Nanobody variants against a DUF559 domain-containing protein

The target is a DUF559 domain-containing protein: MAHSNINPKTRTRAQTLRRELTKAEQEMWDLLRDFRPRGARFRRETPIGPYIADFAWLSAKIIIEVDGHSHETNDGRRHDKQRDAWLRSQGFKVLRFDNDQVLDNSDYIFITLEAAISRFLKSEGATP

The starting nanobody, numbered sequentially along its chain, is: EVQLVESGGGLVQAGGSLRLSCVASGIITDDTPMAWYRQPPGNERDWVATIYRTLIGYADSVKGRFTVSRDNAKNTLYLQMNSLEPEDTATYYCWDILENIWGQGTLVTVSS

Predicted starting complex, target first:
């Protein structure tokens, strides 16, 4: 069987913190997919240079990051700050949301996504 | 290059009203998503309201009491705050979400 040694990976993914990140990431993915009929083309876990973005729409240069509680440590904040600066230097707009925002502030998340996606689609039609 | 300047804060009694203004130095339009946040003393910033075109969202704690609006001819975002409670005491910030530009804030103190 191709996955005879899956127990170690399964145990790792069962950790509570990773499950909470998966819930928030799943909620965000569901929201992003609702924009697909309007032309939004987000992909999950997208490689960009030395980093992997949680969600990216490469042609629009829009990155969505969903951060868990572990990203609020001093080391996590420094890494996120350095990563965001590099991504922005490459022309990306980085929208970063905490797990709690994604799970509890759905109107804020939806309105912010609506604005970013609509702004890009509008600029495509108005490009000189 | 856009700057945001909040005003209209002050001391008000519980049950009272205030209207906050946020004047932008550049042009804002209906296509400019704007938000109000507040930071209570000693706490993190909390989302209050967001406006983009006809889409408006409010935090549960302010629904029915606060109203966000904008006047594009004046490049101004407003927050009408009614039925104020001591828990509304905070520094209020406006935010241009996509440009990631924050104002300097205006302090609202609600006394019991």

All structures and binding outcomes here are computed predictions, and none is measured.

Q: Is the nanobody's G57K variant predicted to be a stronger or weaker binder than the starting design?

A: Much weaker. G57, in CDR2, only grazes target D107 and I111, and with lysine no reliable binding pose emerges. Lysine could in principle pair with D107, but there may be no room for it. The starting design remains the incumbent, the best so far.

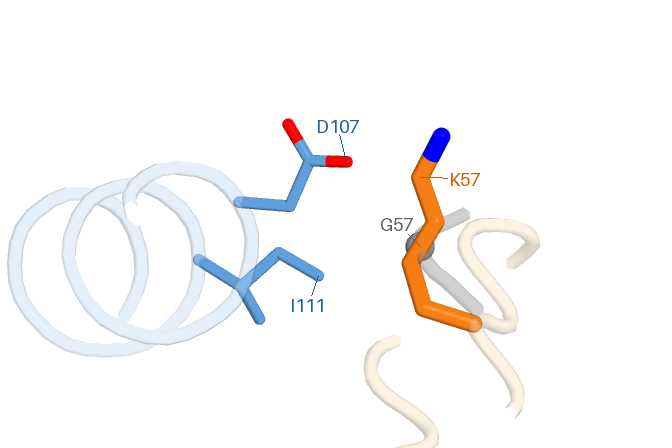
G57K near target D107 and I111, with the old residue gray, the new one orange and target residues blue. Here and below, any dashes link polar atoms that lie close in one sampled model; the discussion ignores those that don't recur across predictions.

Q: Is I97F a gain, a loss or neutral for predicted binding?

A: A large loss. I97, in CDR3, lightly contacts target T112, and the phenylalanine variant has no dependable pose. Both side chains are hydrophobic, so the ring's bulk or shape is the likely problem.

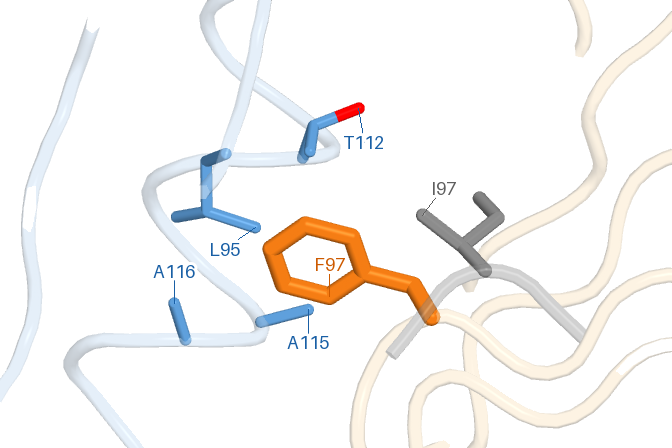
I97F beside target L95, T112, A115 and A116.

Q: Would L98K be expected to strengthen the binder's grip?

A: No, it weakens it greatly. L98, in CDR3, rests against target A116 and R119 and makes a backbone hydrogen bond to target K93. The variant cannot be placed reliably, perhaps because lysine brings positive charge close to two basic residues.

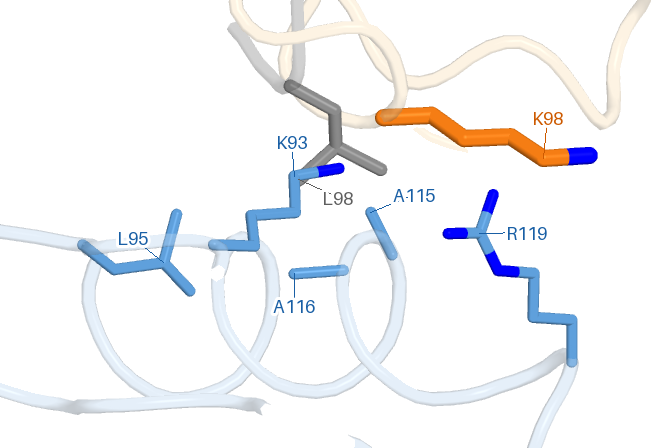
L98K among target K93, A116 and R119.

Q: Which word fits the T50I variant's predicted binding, stronger or weaker?

A: Stronger. T50, in CDR2, lies against target I111, whereas isoleucine also reaches target Y108 and T112. Binder Y37 gains contact with Y108 too. A larger, nonpolar side chain seems to fit this largely hydrophobic helix face better. T50I is carried forward in the new incumbent.

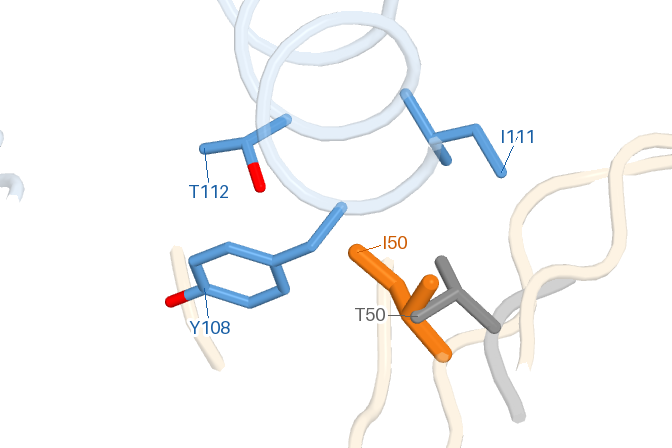
T50I against target Y108, I111 and T112.

Q: How is I56K predicted to affect recognition of the target?

A: Recognition looks essentially the same. I56, in CDR2, brushes target D107 and I111, and lysine brushes only I111, suggesting a peripheral position. Binder Y37 gains a hydrogen bond to target Q101 and binder W47 meets target N105, without clear benefit. The incumbent stays.

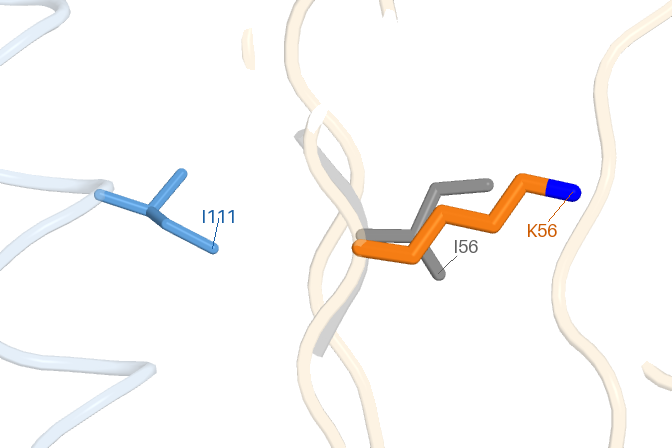
I56K near target I111.

Q: Is the variant with I50P and G57E predicted to bind more strongly or more weakly than the incumbent?

A: Far more weakly. These CDR2 changes remove the isoleucine covering target Y108, I111 and T112 and put an acid near target D107, leaving no credible pose. Proline may distort the strand, and glutamate may be crowded or repelled, but their effects cannot be separated.

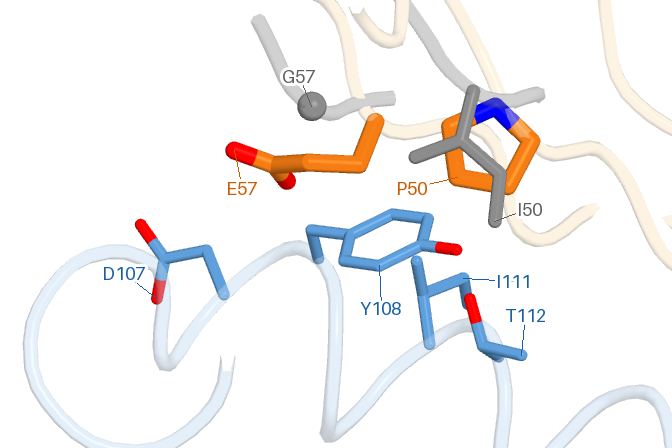
I50P and G57E with target D107, Y108, I111 and T112.

Q: How would you label P33F for predicted binding: gain, loss or neutral?

A: Loss, and a large one. P33, in CDR1, sits against target A115. Phenylalanine keeps that contact and adds target I111 and T112, while binder Y52 gains contact with target S118. These added contacts do not explain the loss, though the ring might strain its surroundings.

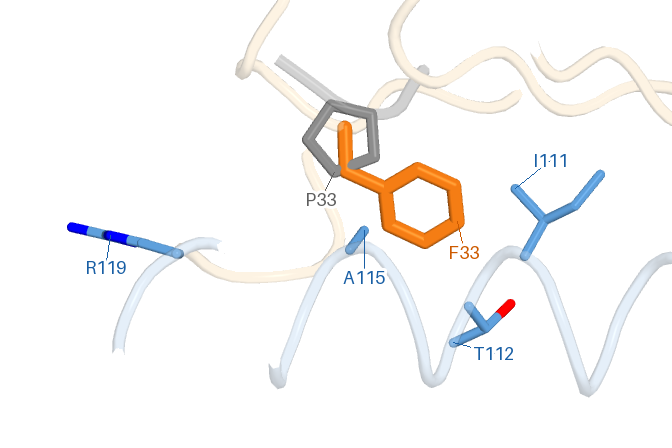
P33F beside target I111, T112 and A115.

Q: Would P33E together with I97H strengthen the modelled grip?

A: No, it weakens sharply. The original residues meet target A115 and, faintly, T112, while the variant finds no convincing pose. Burying polar groups against this helix may be costly, but neither change is tested alone.

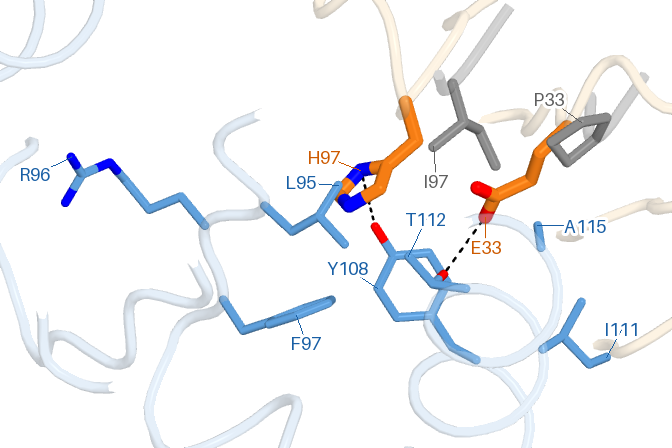
P33E and I97H with target Y108, I111, T112 and A115.

Q: Stronger or weaker: which describes predicted binding with Y52R?

A: Weaker, by a wide margin. Y52, in CDR2, lies across target E114 and A115. Although arginine could complement the glutamate's charge, no reliable complex results, which suggests that the ring's packing matters more.

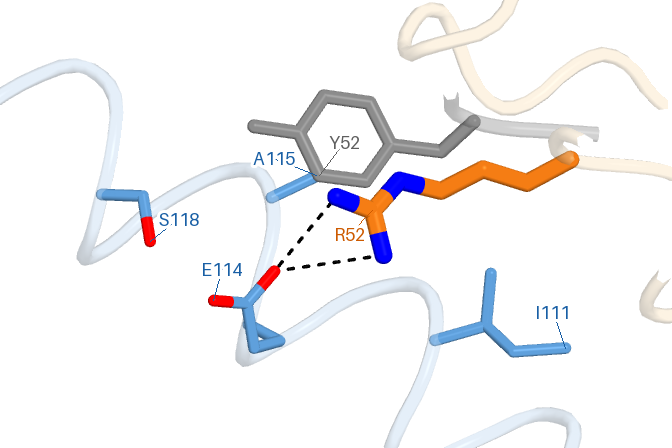
Y52R near target E114, A115 and S118.

Q: What is the expected effect of D31F on how well the binder recognises the target?

A: Recognition suffers. D31, in CDR1, forms a salt bridge with target K122, whereas phenylalanine finds no lasting partner. Binder W47 gains contact with target N105 and binder Y52 a hydrogen bond to target S118, apparently too little to replace the charge pair.

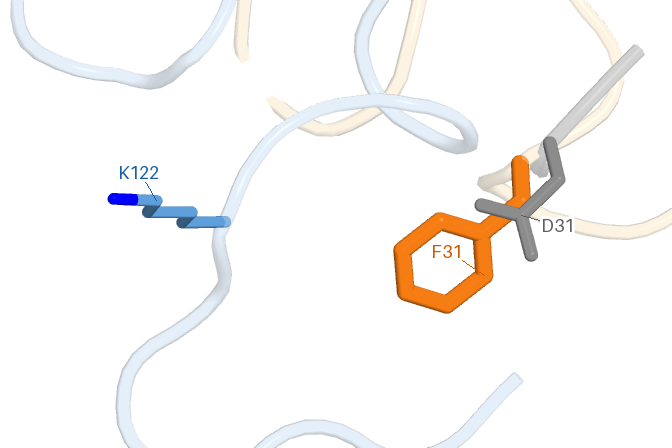
D31F beside target K122.

Q: Is the Y52V variant a stronger or weaker predicted binder than the incumbent?

A: Much weaker. With valine, the binder has no trustworthy pose. This short, branched side chain probably cannot cover target E114 and A115 as tyrosine does, so being hydrophobic seems insufficient here.

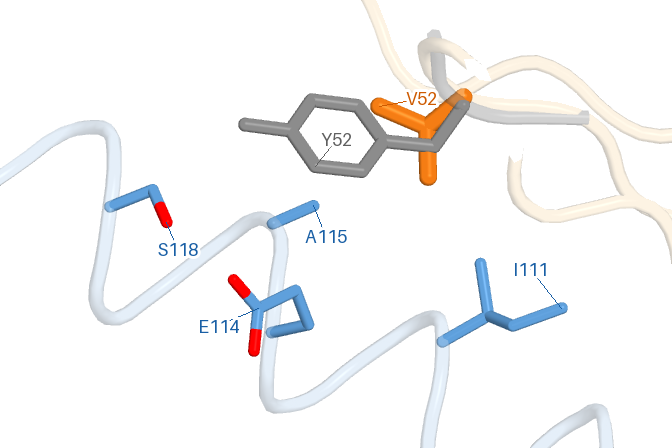
Y52V laid onto the incumbent's pose, near target E114 and A115.

Q: Does L98V count as a gain, a loss or neutral for computed binding?

A: A loss. Valine leans on target K93 but gives up leucine's backbone hydrogen bond to it, along with the packing against target A116 and R119. It is probably too short. New contacts from binder D31, Y37 and W47 to target R119, Q101 and N105, respectively, do not compensate.

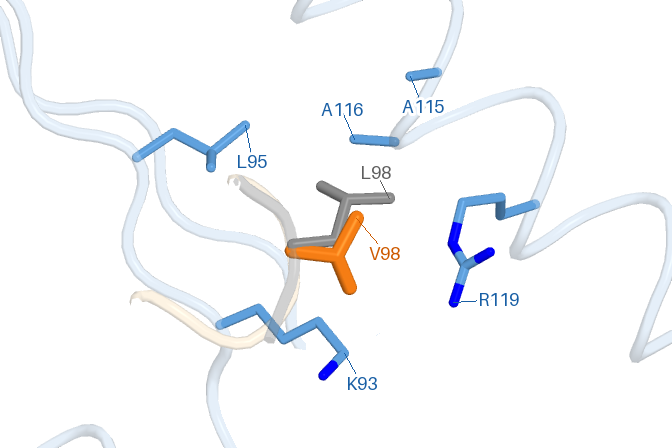
L98V among target K93, A116 and R119.

Q: Would Y52F with L98E tighten the predicted grip?

A: No, it loosens it. F52 keeps target E114 and A115 and adds S118, but E98 only skims target K93 and R119 despite their opposite charge. The binder shifts, its W47 meets target N105, and its D31 loses the bridge to target K122. Lost leucine packing is a plausible cause, though neither change is isolated.

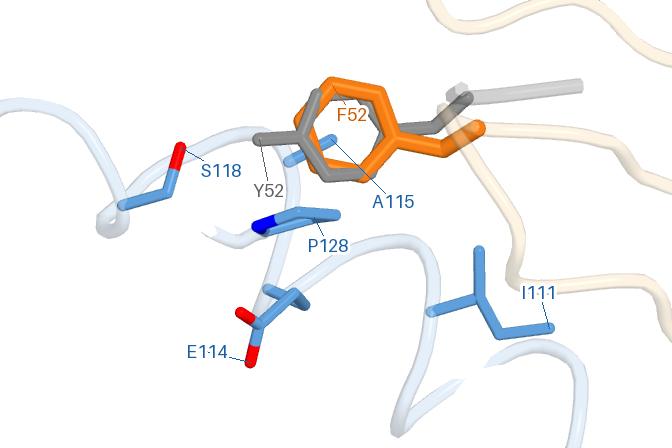
Y52F beside target E114, A115 and S118.

Q: Which word suits the E99Y variant's modelled binding, stronger or weaker?

A: Weaker, and greatly so. E99, in CDR3, forms a salt bridge with target R119, while tyrosine makes no consistent contact. The bridge from binder D31 to target K122 also disappears. These losses seem to outweigh new contacts from binder W47 and Y52 to target N105 and S118.

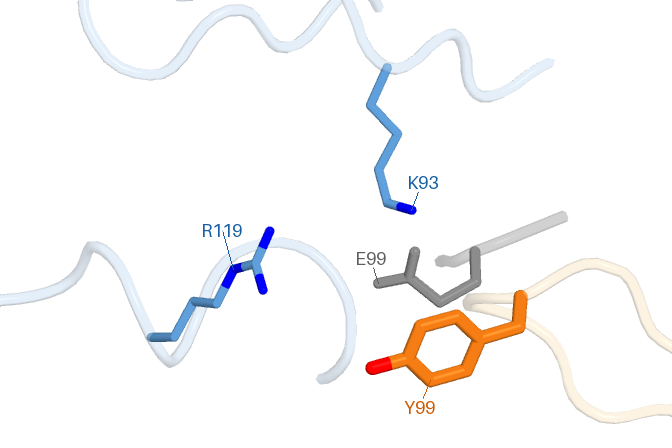
E99Y near target K93 and R119.

Q: Can you explain what E99T does to predicted recognition?

A: Recognition suffers badly. Threonine also fails to engage the target, and the same W47 and Y52 contacts appear. This time binder D31 keeps its bridge, which points to the missing charge pair with target R119 as the shared cause.

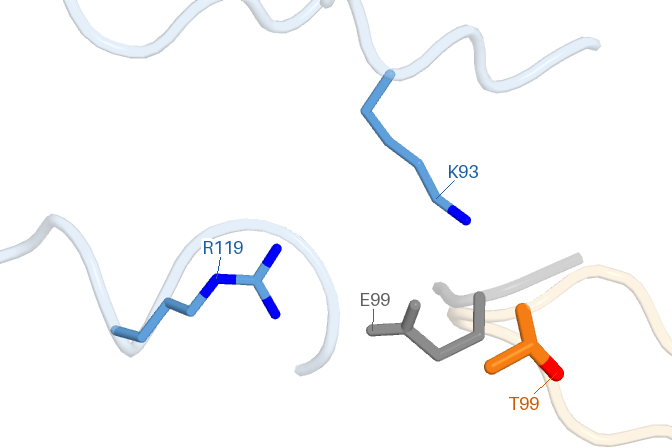
E99T near target K93 and R119.

Q: Is the variant with Y52L and E99Q expected to be a stronger or weaker binder than the incumbent?

A: Far weaker. It removes both the ring lying on target E114 and A115 and the charge paired with target R119, and no dependable pose remains. Earlier variants suggest that either loss could be damaging.

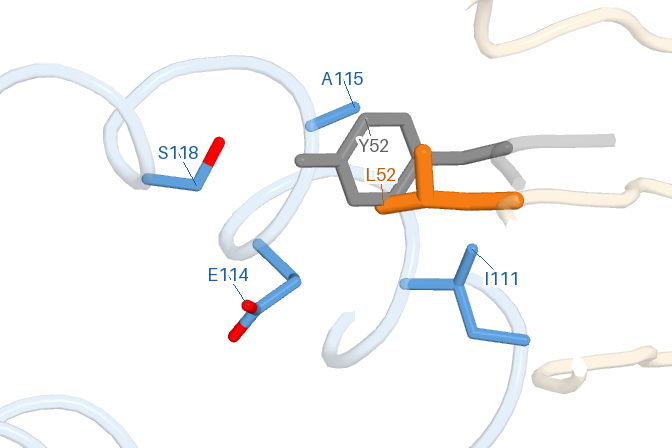
Y52L beside target E114, A115 and S118.

Q: Gain, loss or neutral: which label fits predicted binding with N100K?

A: Gain. N100, in CDR3, hardly reaches target R88, whereas lysine hydrogen-bonds to the backbone of target V94. Binder Y37 gains a hydrogen bond to target Q101, and binder W47 and Y52 gain packing with target N105 and I111. Together these apparently outweigh the like charge near R88 and the loss of binder L98's backbone bond to target K93. N100K joins T50I in the incumbent.

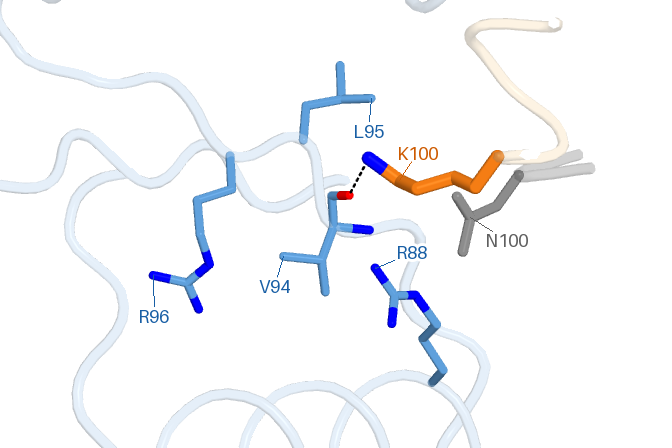
N100K with target R88, V94, L95 and R96.

Q: Would P33A with I97V strengthen the computed grip?

A: Yes, it strengthens binding. Alanine touches target A115 more lightly than proline does, and valine keeps the packing against target T112 that I97 has in the incumbent. These contacts do not explain the gain. Smaller side chains may let the loops settle better, but neither change can be credited alone. Both are kept.

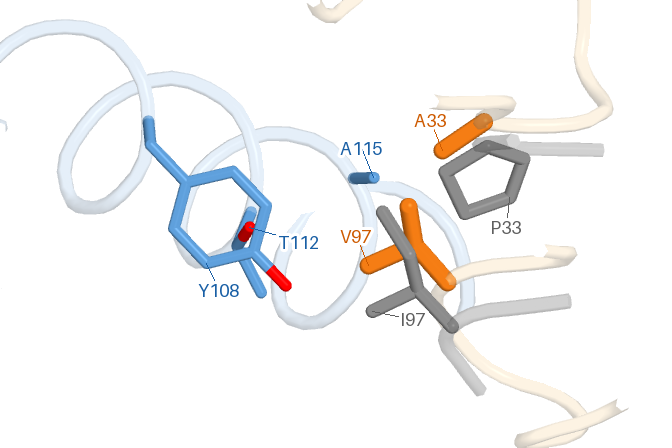
P33A and I97V with target Y108, T112 and A115.

The best design overall carries P33A, T50I, I97V and N100K, has a confidently modelled interface, and is predicted to bind far better than the start: EVQLVESGGGLVQAGGSLRLSCVASGIITDDTAMAWYRQPPGNERDWVAIIYRTLIGYADSVKGRFTVSRDNAKNTLYLQMNSLEPEDTATYYCWDVLEKIWGQGTLVTVSS

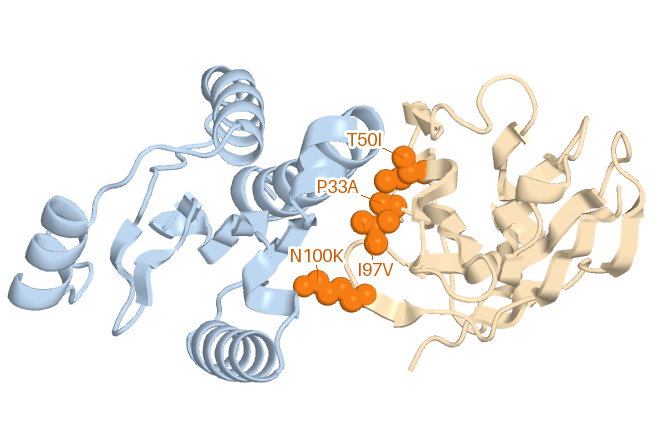
The final complex, with the target pale blue, the binder pale orange and the changed side chains as orange spheres.

The predictions favor a binder that fits closely along the target helix from Y108 to K122. Binder I50, an aromatic ring at 52, and L55 cover the stretch from target Y108 to A115, while binder L98 reaches target A115, A116 and R119. The binder's Y37, W47 and W95 surround target Y108, although they, like L55, are never varied.

Around this core, the predictions favor acids at binder positions 31 and 99 to pair with target K122 and R119, and lysine at 100 to reach the backbone of target V94. They also favor alanine at binder position 33 together with valine at 97. They disfavor phenylalanine at either of those sites, long charged residues in place of binder G57, loss of the ring at 52, a shorter or charged residue at 98, and removal of either salt bridge.